A minibinder for peptide-methionine (R)-S-oxide reductase

A tryptophan, with its broad, flat indole ring, sits in a loop of our target, the peptide-methionine (R)-S-oxide reductase from Rhodobacterales. Facing it is a helical minibinder of 63 residues. Every structure and every change in binding discussed here is a computer model's prediction, not an experimental observation.

The target sequence, which may be one domain of the enzyme: MEYRPGRRGFLTRMLLAATALPAALVGRAHARPARDFDYEYEVTRTEEEWRALLSDYEFAILRQSGTEWARSSPLWNDYRQGDFSCKGCDLQLYSSDWRVALDKGWVFFAHSLPTAVMTDIDPGNPYGLRREEGTAVVEVHCRRCGSHLGHLLVVEGQLVHCVNGTSLIFAPRTG

The starting binder: QYEELAEAMLRFMERNGLEEDYEMLRAGYDSGRMTEAILEPVAEQMARENGYDSVEEMLEEVR

That tryptophan is the target's Trp69, and side chains from the binder's first three helices gather around it. The binder's third helix also lies across the target's Asp56, Tyr57 and Ala60, while the binder's Arg33 forms a salt bridge with the target's Asp122. Each candidate is made from the running best and compared with it. Mutations are always in the binder.

1. Is the interaction with the target likely to be reinforced by Leu25 to Phe? Yes, the model predicts that it is. Leu25, in the binder's second helix, rests against the target's Trp69, and phenylalanine keeps that contact, although the binder's Met13 loses its own. An aromatic ring plausibly offers the indole a broader surface than leucine does. Phe25 is carried forward.

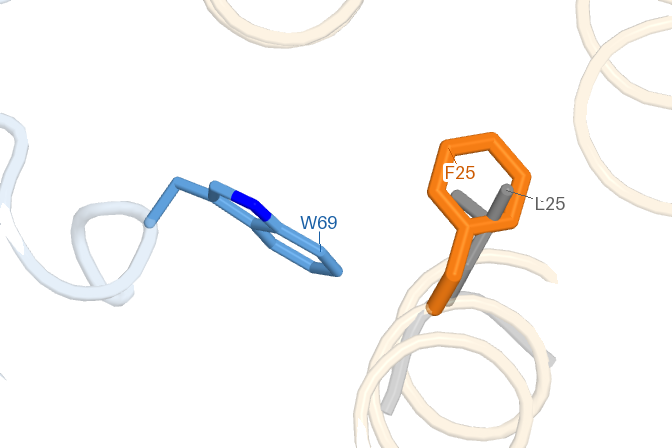
Leu25 to Phe beside the target's Trp69, with the old side chain in gray, the new one in orange and the target in blue. Here and below, any dashes link polar atoms that lie close in one sampled model; only those that persist from model to model count as bonds in the text.

2. Do Met24 to Gln, Met46 to Glu and Glu49 to Gln together make this binder stickier? No, it is predicted to be less sticky. In the second helix, Gln24 stays against the target's Trp69 and Trp106, leaves Thr67, and hydrogen-bonds to the backbone of Glu68. In the third, Glu46 replaces a nonpolar contact with Trp69 by a hydrogen bond, and Gln49 gives up a salt bridge to the target's Arg71. A charge beside the indole or the missing salt bridge could be costly, but we cannot separate the mutations, and none is kept.

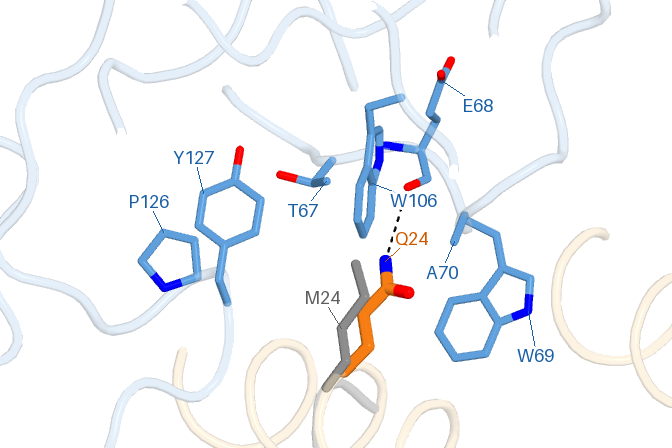
Met24 to Gln among the target's Thr67, Glu68, Trp69 and Trp106.

3. Would we miss a better binder by dropping the candidate with Gln45 to Tyr and Met46 to Val? No, predicted binding declines steeply, so it goes. In the running best, Gln45 hydrogen-bonds to the backbone of the target's Ala70 and touches Ser72, while Met46 leans on Trp69. With both third-helix residues replaced, the model cannot place the binder reliably, so there are no trustworthy new contacts to explain the loss.

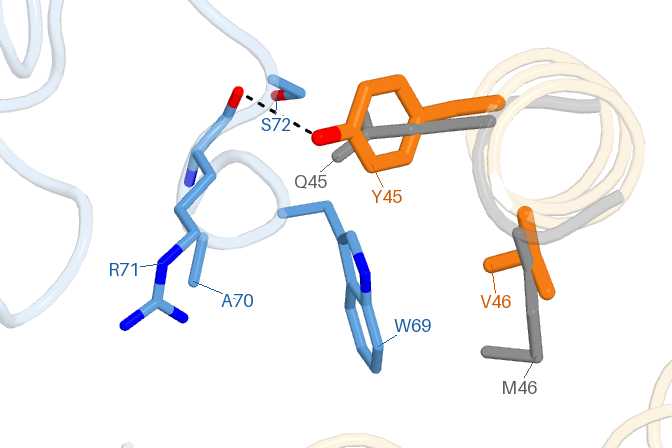
Gln45 to Tyr and Met46 to Val, with the target's Trp69, Ala70, Arg71 and Ser72.

4. What is our best estimate for Ala37 to Gly, Pro41 to Thr and Glu49 to Met: is binding strengthened, weakened or preserved? Greatly weakened, by this estimate. These third-helix residues originally meet the target's Asp56, Tyr57 and Arg71, respectively, and the model finds no dependable arrangement for the new complex. Glycine tends to loosen a helix and methionine cannot form a salt bridge, but either explanation is conjecture. The running best stands.

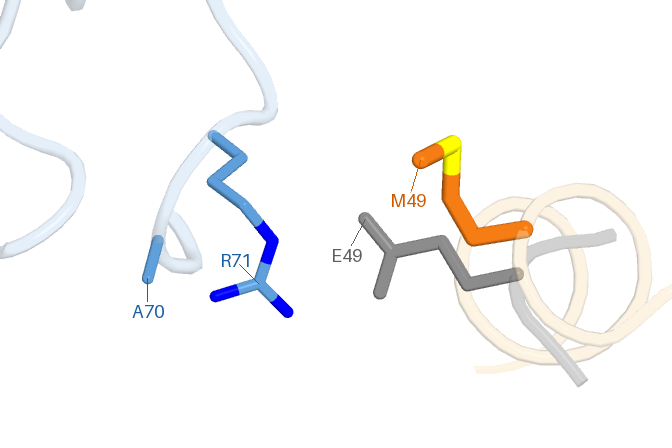
Glu49 to Met near the target's Ala70 and Arg71, with the candidate laid onto the earlier design's pose.

5. Is Gly28 to Gln likely to reinforce the interaction? Yes, and the predicted gain is large. Gly28, in the second helix, has no lasting contact with the target. Glutamine just grazes the target's Thr67 and Pro126, and the binder's Gln45 now reaches Trp69 as well. Such light contacts hardly account for so large a gain; replacing a flexible glycine may also steady the helix. Gln28 joins the running best.

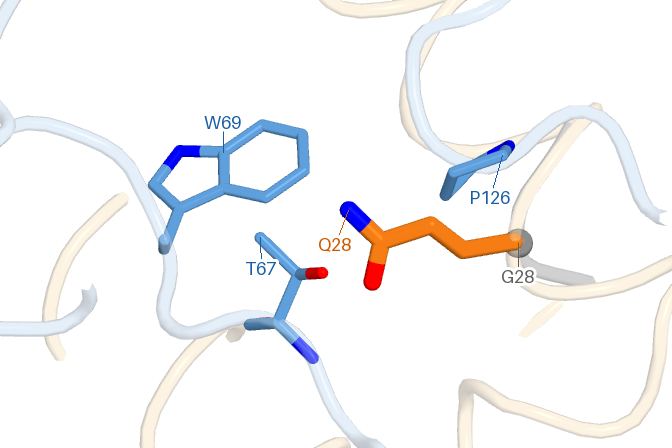
Gln replacing Gly28, near the target's Thr67, Trp69 and Pro126.

6. Does the binder get stickier with Ala37 to Gly and Gln45 to Met? No, it is expected to be far less sticky. Ala37 sits against the target's Asp56, whereas glycine only brushes Asp56, Tyr57 and Ala60. Met45 keeps Trp69 and Ser72 and adds Tyr57, but loses the hydrogen bond to the Ala70 backbone. The binder also settles differently, parting its Met24 from Trp69 and its Glu49 from Arg71. Either mutation could be responsible, and both are discarded.

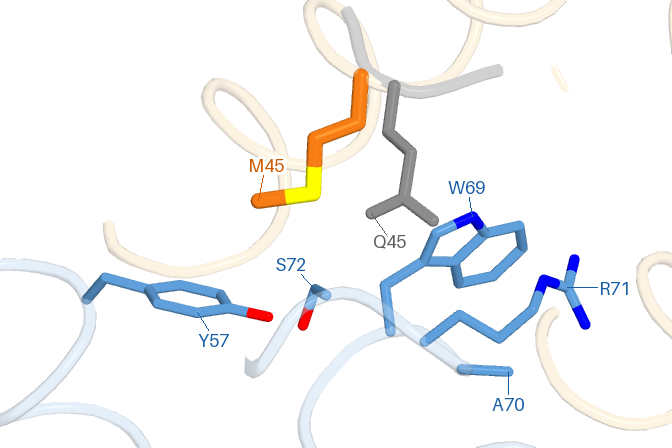
Gln45 to Met among the target's Tyr57, Trp69, Ala70 and Ser72.

7. If we leave out Gln45 to Leu, do we pass up a better binder? No, computed binding falls sharply, and we leave it out. Leucine touches the target's Trp69 and Ser72 just as glutamine does, but its side chain cannot hydrogen-bond to the Ala70 backbone. Since this mutation comes alone, we can infer that the bond matters in this version of the binder, and that a small nonpolar surface does not make up for it.

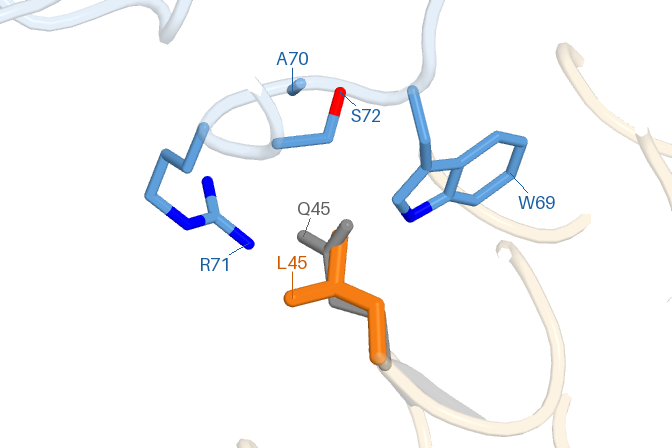
Gln45 to Leu beside the target's Trp69, Ala70, Arg71 and Ser72.

8. Would you estimate that Met24 to Gln, Pro41 to Phe and Met46 to Val strengthen, weaken or preserve binding? They strengthen it, by the model's estimate. Gln24 keeps the target's Trp69 and Trp106, lets go of Tyr127, and now touches Ala70 and hydrogen-bonds to its backbone. Phe41 extends proline's contact with the target's Tyr57 to Ser72, and Val46 stays on Trp69. Elsewhere, the binder's Met13 meets Trp69 and its Thr35 meets Ala60, while its Glu23 loses a salt bridge to Arg130 and its Gln45 loses both Trp69 and the Ala70 bond. Notice that the job of bonding to Ala70 has passed from Gln45 to Gln24. No mutation can claim the credit alone, and all three are carried forward, though Gln24 and Val46 each fared poorly in other company.

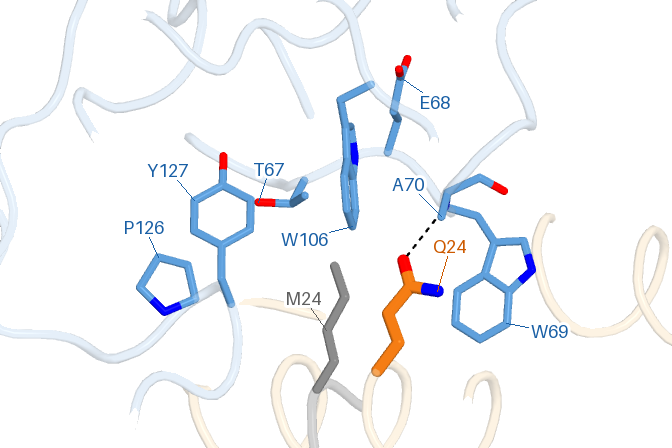
Met24 to Gln, with the target's Glu68, Trp69, Ala70, Trp106 and Tyr127.

9. Should we expect Glu56 to Asp to reinforce the interaction? No, the prediction leaves it much as it is. This position lies in the binder's fourth helix, and neither side chain engages the target. Shortening it while keeping its charge appears to matter little, so Glu56 stays.

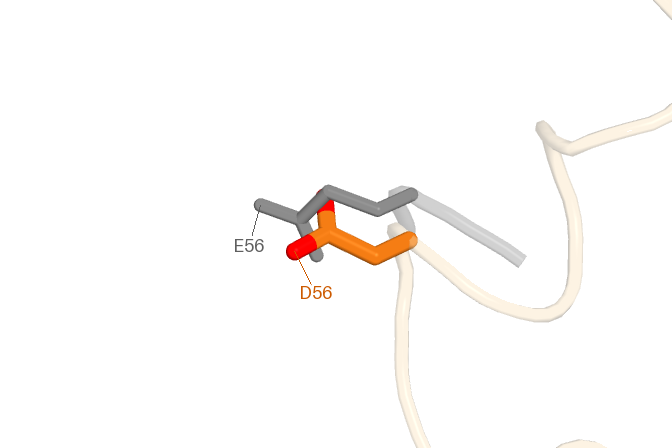
Glu56 to Asp, with no target residue close enough to be drawn.

10. Does Met13 to Phe make for a stickier binder? No, the model finds it about equally sticky. From the first helix, methionine and phenylalanine both lie against the target's Trp69. Evidently an aromatic ring does not help at every position around the indole, and Met13 is retained.

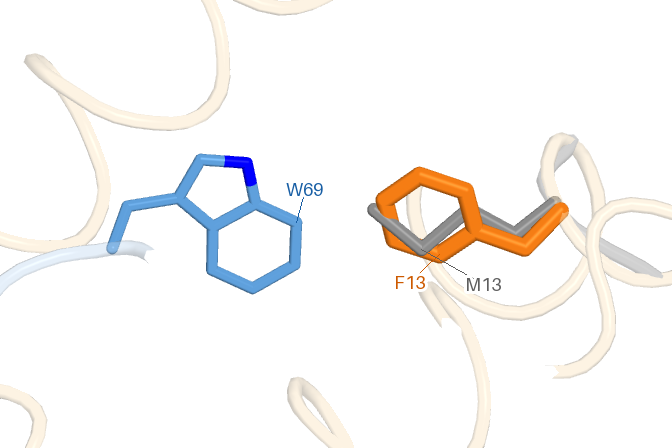
Met13 to Phe beside the target's Trp69.

11. Would setting aside Ala8 to Leu cost us a better binder? No, it is predicted to bind about the same. Neither residue at this first-helix position makes a regular contact with the target, so the extra nonpolar surface presumably has nothing there to cover. We keep Ala8.

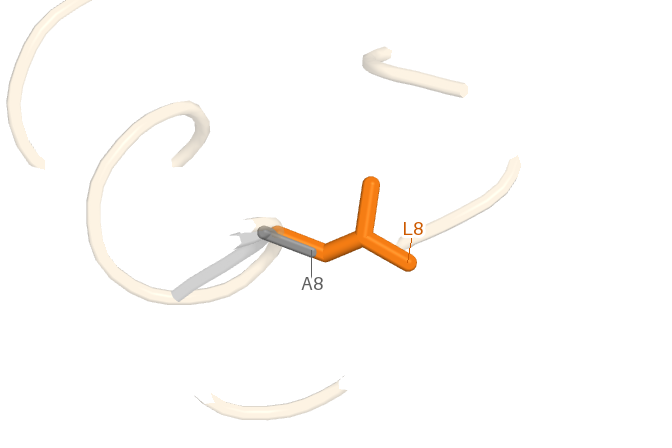
Ala8 to Leu, with no target residue near enough to show.

12. Does Arg15 to Lys strengthen, weaken or preserve binding, as best we can estimate? It preserves it, by this calculation. One positive side chain replaces another in the first helix, and both stay clear of the target. The running best is unchanged.

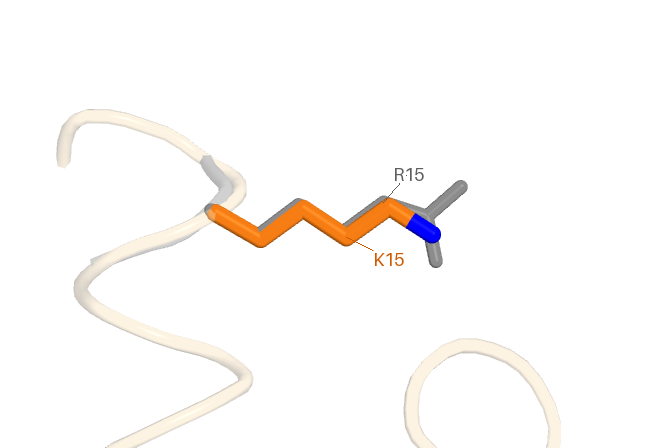
Arg15 to Lys, with no target residue within drawing range.

13. Is the interaction likely to be reinforced by Gln24 to Leu? No, the model suggests it is undermined. Leucine still lies against the target's Trp69 and Trp106, but the contact with Ala70 and the hydrogen bond to its backbone disappear. This suggests that glutamine's amide earns its place when it can reach that backbone, even between bulky aromatic neighbors. Gln24 stays.

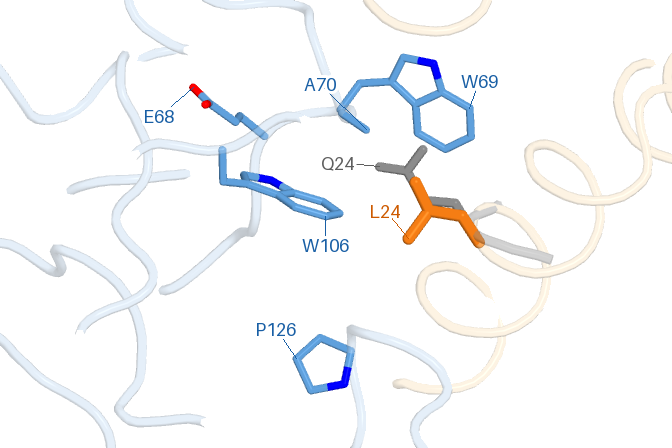
Gln24 to Leu among the target's Trp69, Ala70 and Trp106.

14. Is the binder any stickier with Gln28 to Glu? No, it is predicted to be much less sticky. Gln28 lightly touches the target's Thr67, Glu68, Trp69 and Pro126, while glutamate rests on Thr67 alone. The two side chains have nearly the same shape, so chemistry is the likely cause: glutamate cannot donate a hydrogen bond, and it brings a negative charge near the target's Glu68. We keep Gln28.

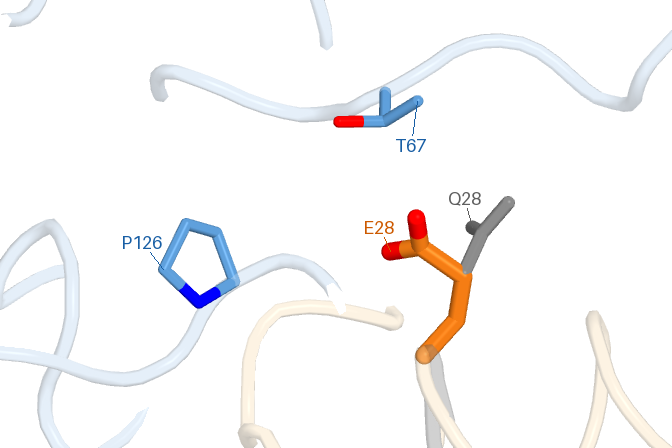
Gln28 to Glu near the target's Thr67 and Pro126.

15. Suppose we drop the candidate with Met13 to Leu, Gln45 to Arg and Val46 to Met: is a better binder lost? No, its computed binding is about the same. Leu13 falls away from the target's Trp69, Arg45 keeps Ser72 and adds a hydrogen bond to the backbone of Arg71, and Met46 touches Trp69 as valine does. A gain and a loss may cancel, or each may be small. None of these is carried forward.

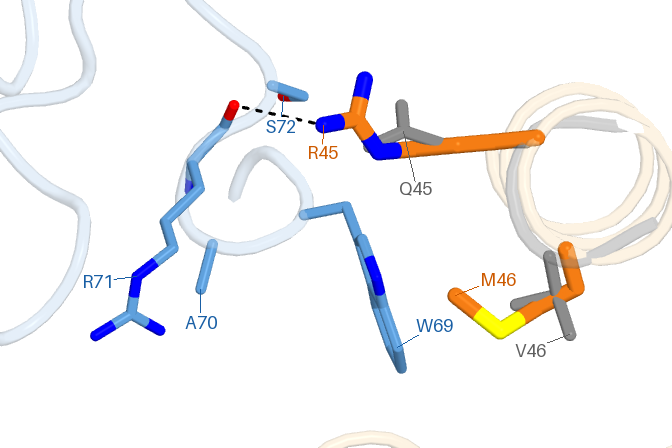
Gln45 to Arg and Val46 to Met, with the target's Trp69, Ala70, Arg71 and Ser72.

16. And what is our estimate for Ala6 to Val with Gln45 to Phe: stronger, weaker or unchanged? Stronger, according to the model. Position 6, in the first helix, is out of contact either way. Gln45 by now touches only the target's Ser72, whereas Phe45 reaches both Ser72 and Trp69, and the binder's Gln28 gains a hydrogen bond to the backbone of Thr67. The contacts point toward Phe45, though its effect is not isolated. Why might it help when the candidates with Tyr, Met and Leu here did so badly? Those replaced a glutamine still bonded to Ala70, a role that Gln24 now fills. Both mutations are carried forward.

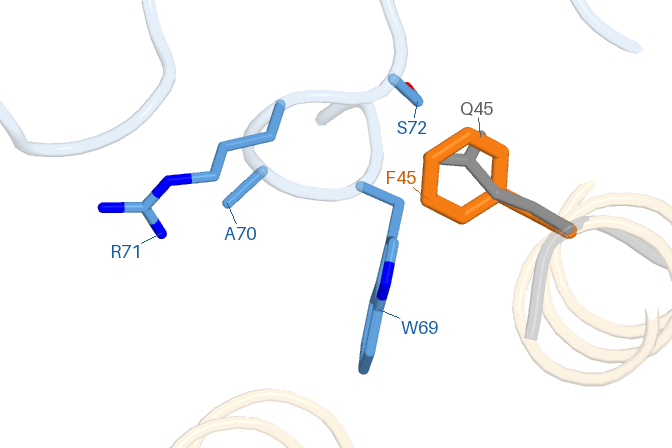
Gln45 to Phe beside the target's Trp69, Ala70, Arg71 and Ser72.

17. Is Glu23 to Leu likely to reinforce the interaction? No, it is predicted to stay about as it is. The binder sits somewhat differently, but neither glutamate nor leucine at this second-helix position holds a persistent contact with the target. Glu23 remains.

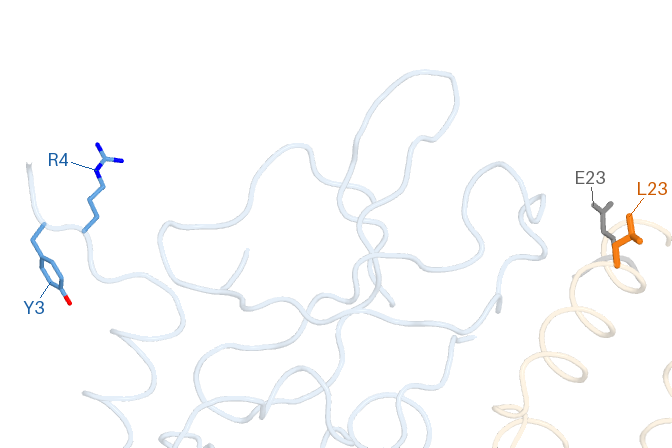
Glu23 to Leu, with the target's Tyr3 and Arg4.

18. Does Glu19 to Ala make this binder stickier? No, it is about equally sticky in the model. This second-helix position does not engage the target before or after, so its charge seems to contribute little. Glu19 is kept.

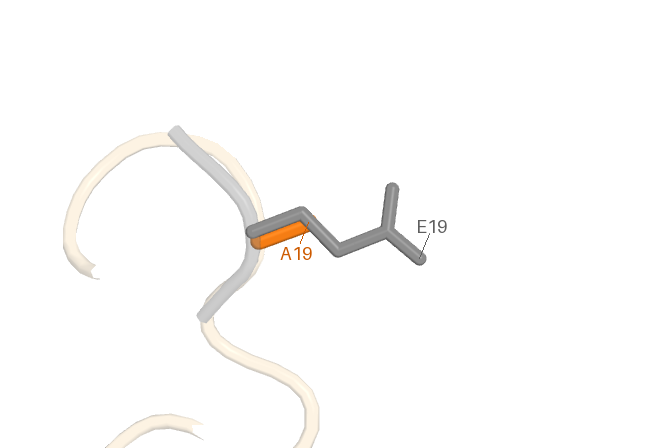
Glu19 to Ala, with no target residue close enough to appear.

The overall best is therefore candidate 16, which has a confidently modelled interface and is predicted to bind far better than the start. It carries Val6, Gln24, Phe25, Gln28, Phe41, Phe45 and Val46.

Its sequence: QYEELVEAMLRFMERNGLEEDYEQFRAQYDSGRMTEAILEFVAEFVARENGYDSVEEMLEEVR

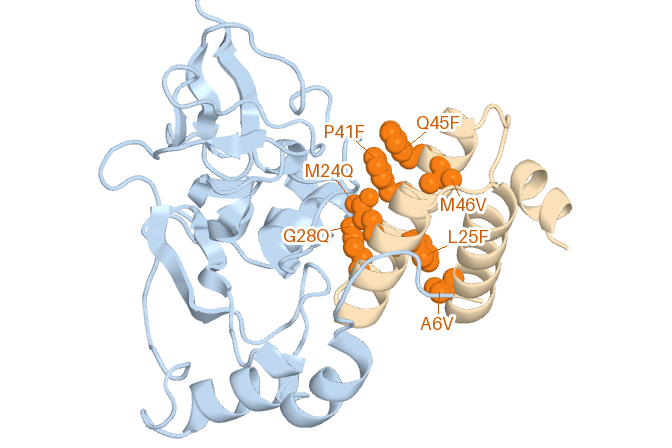
The whole final complex, with the target in pale blue, the binder in pale orange and the side chains that differ from the start as orange spheres.

What, then, does this target want? The predictions favor a largely nonpolar collar around its Trp69, supplied by the binder's Met13, Phe25, Val42, Phe45 and Val46, with Asp21 and Gln24 alongside. An aromatic ring helps at position 25 and probably at 45, but adds nothing evident at 13. The predictions also favor neutral amides that hydrogen-bond to the backbone of the same loop: the binder's Gln24 to the target's Ala70, and its Gln28 to Thr67.

Beyond that loop, the binder's Thr35, Ala37, Ile38 and Phe41 cover the target's Asp56, Tyr57 and Ala60 with mostly nonpolar surface. Its Arg33 pairs with the target's Asp122, and its Arg26 and Asp30 lie against Phe10, although the need for these last contacts is untested.

The predictions argue against glycine or glutamate at binder position 28, and against removing the hydrogen bond to Ala70 unless another residue takes it over. Glycine at 37 and glutamate at 46 are suspect, having appeared only in unfavorable combinations. Mutations tried alone away from the interface, at 8, 15, 19, 23 and 56, leave predicted binding essentially unchanged.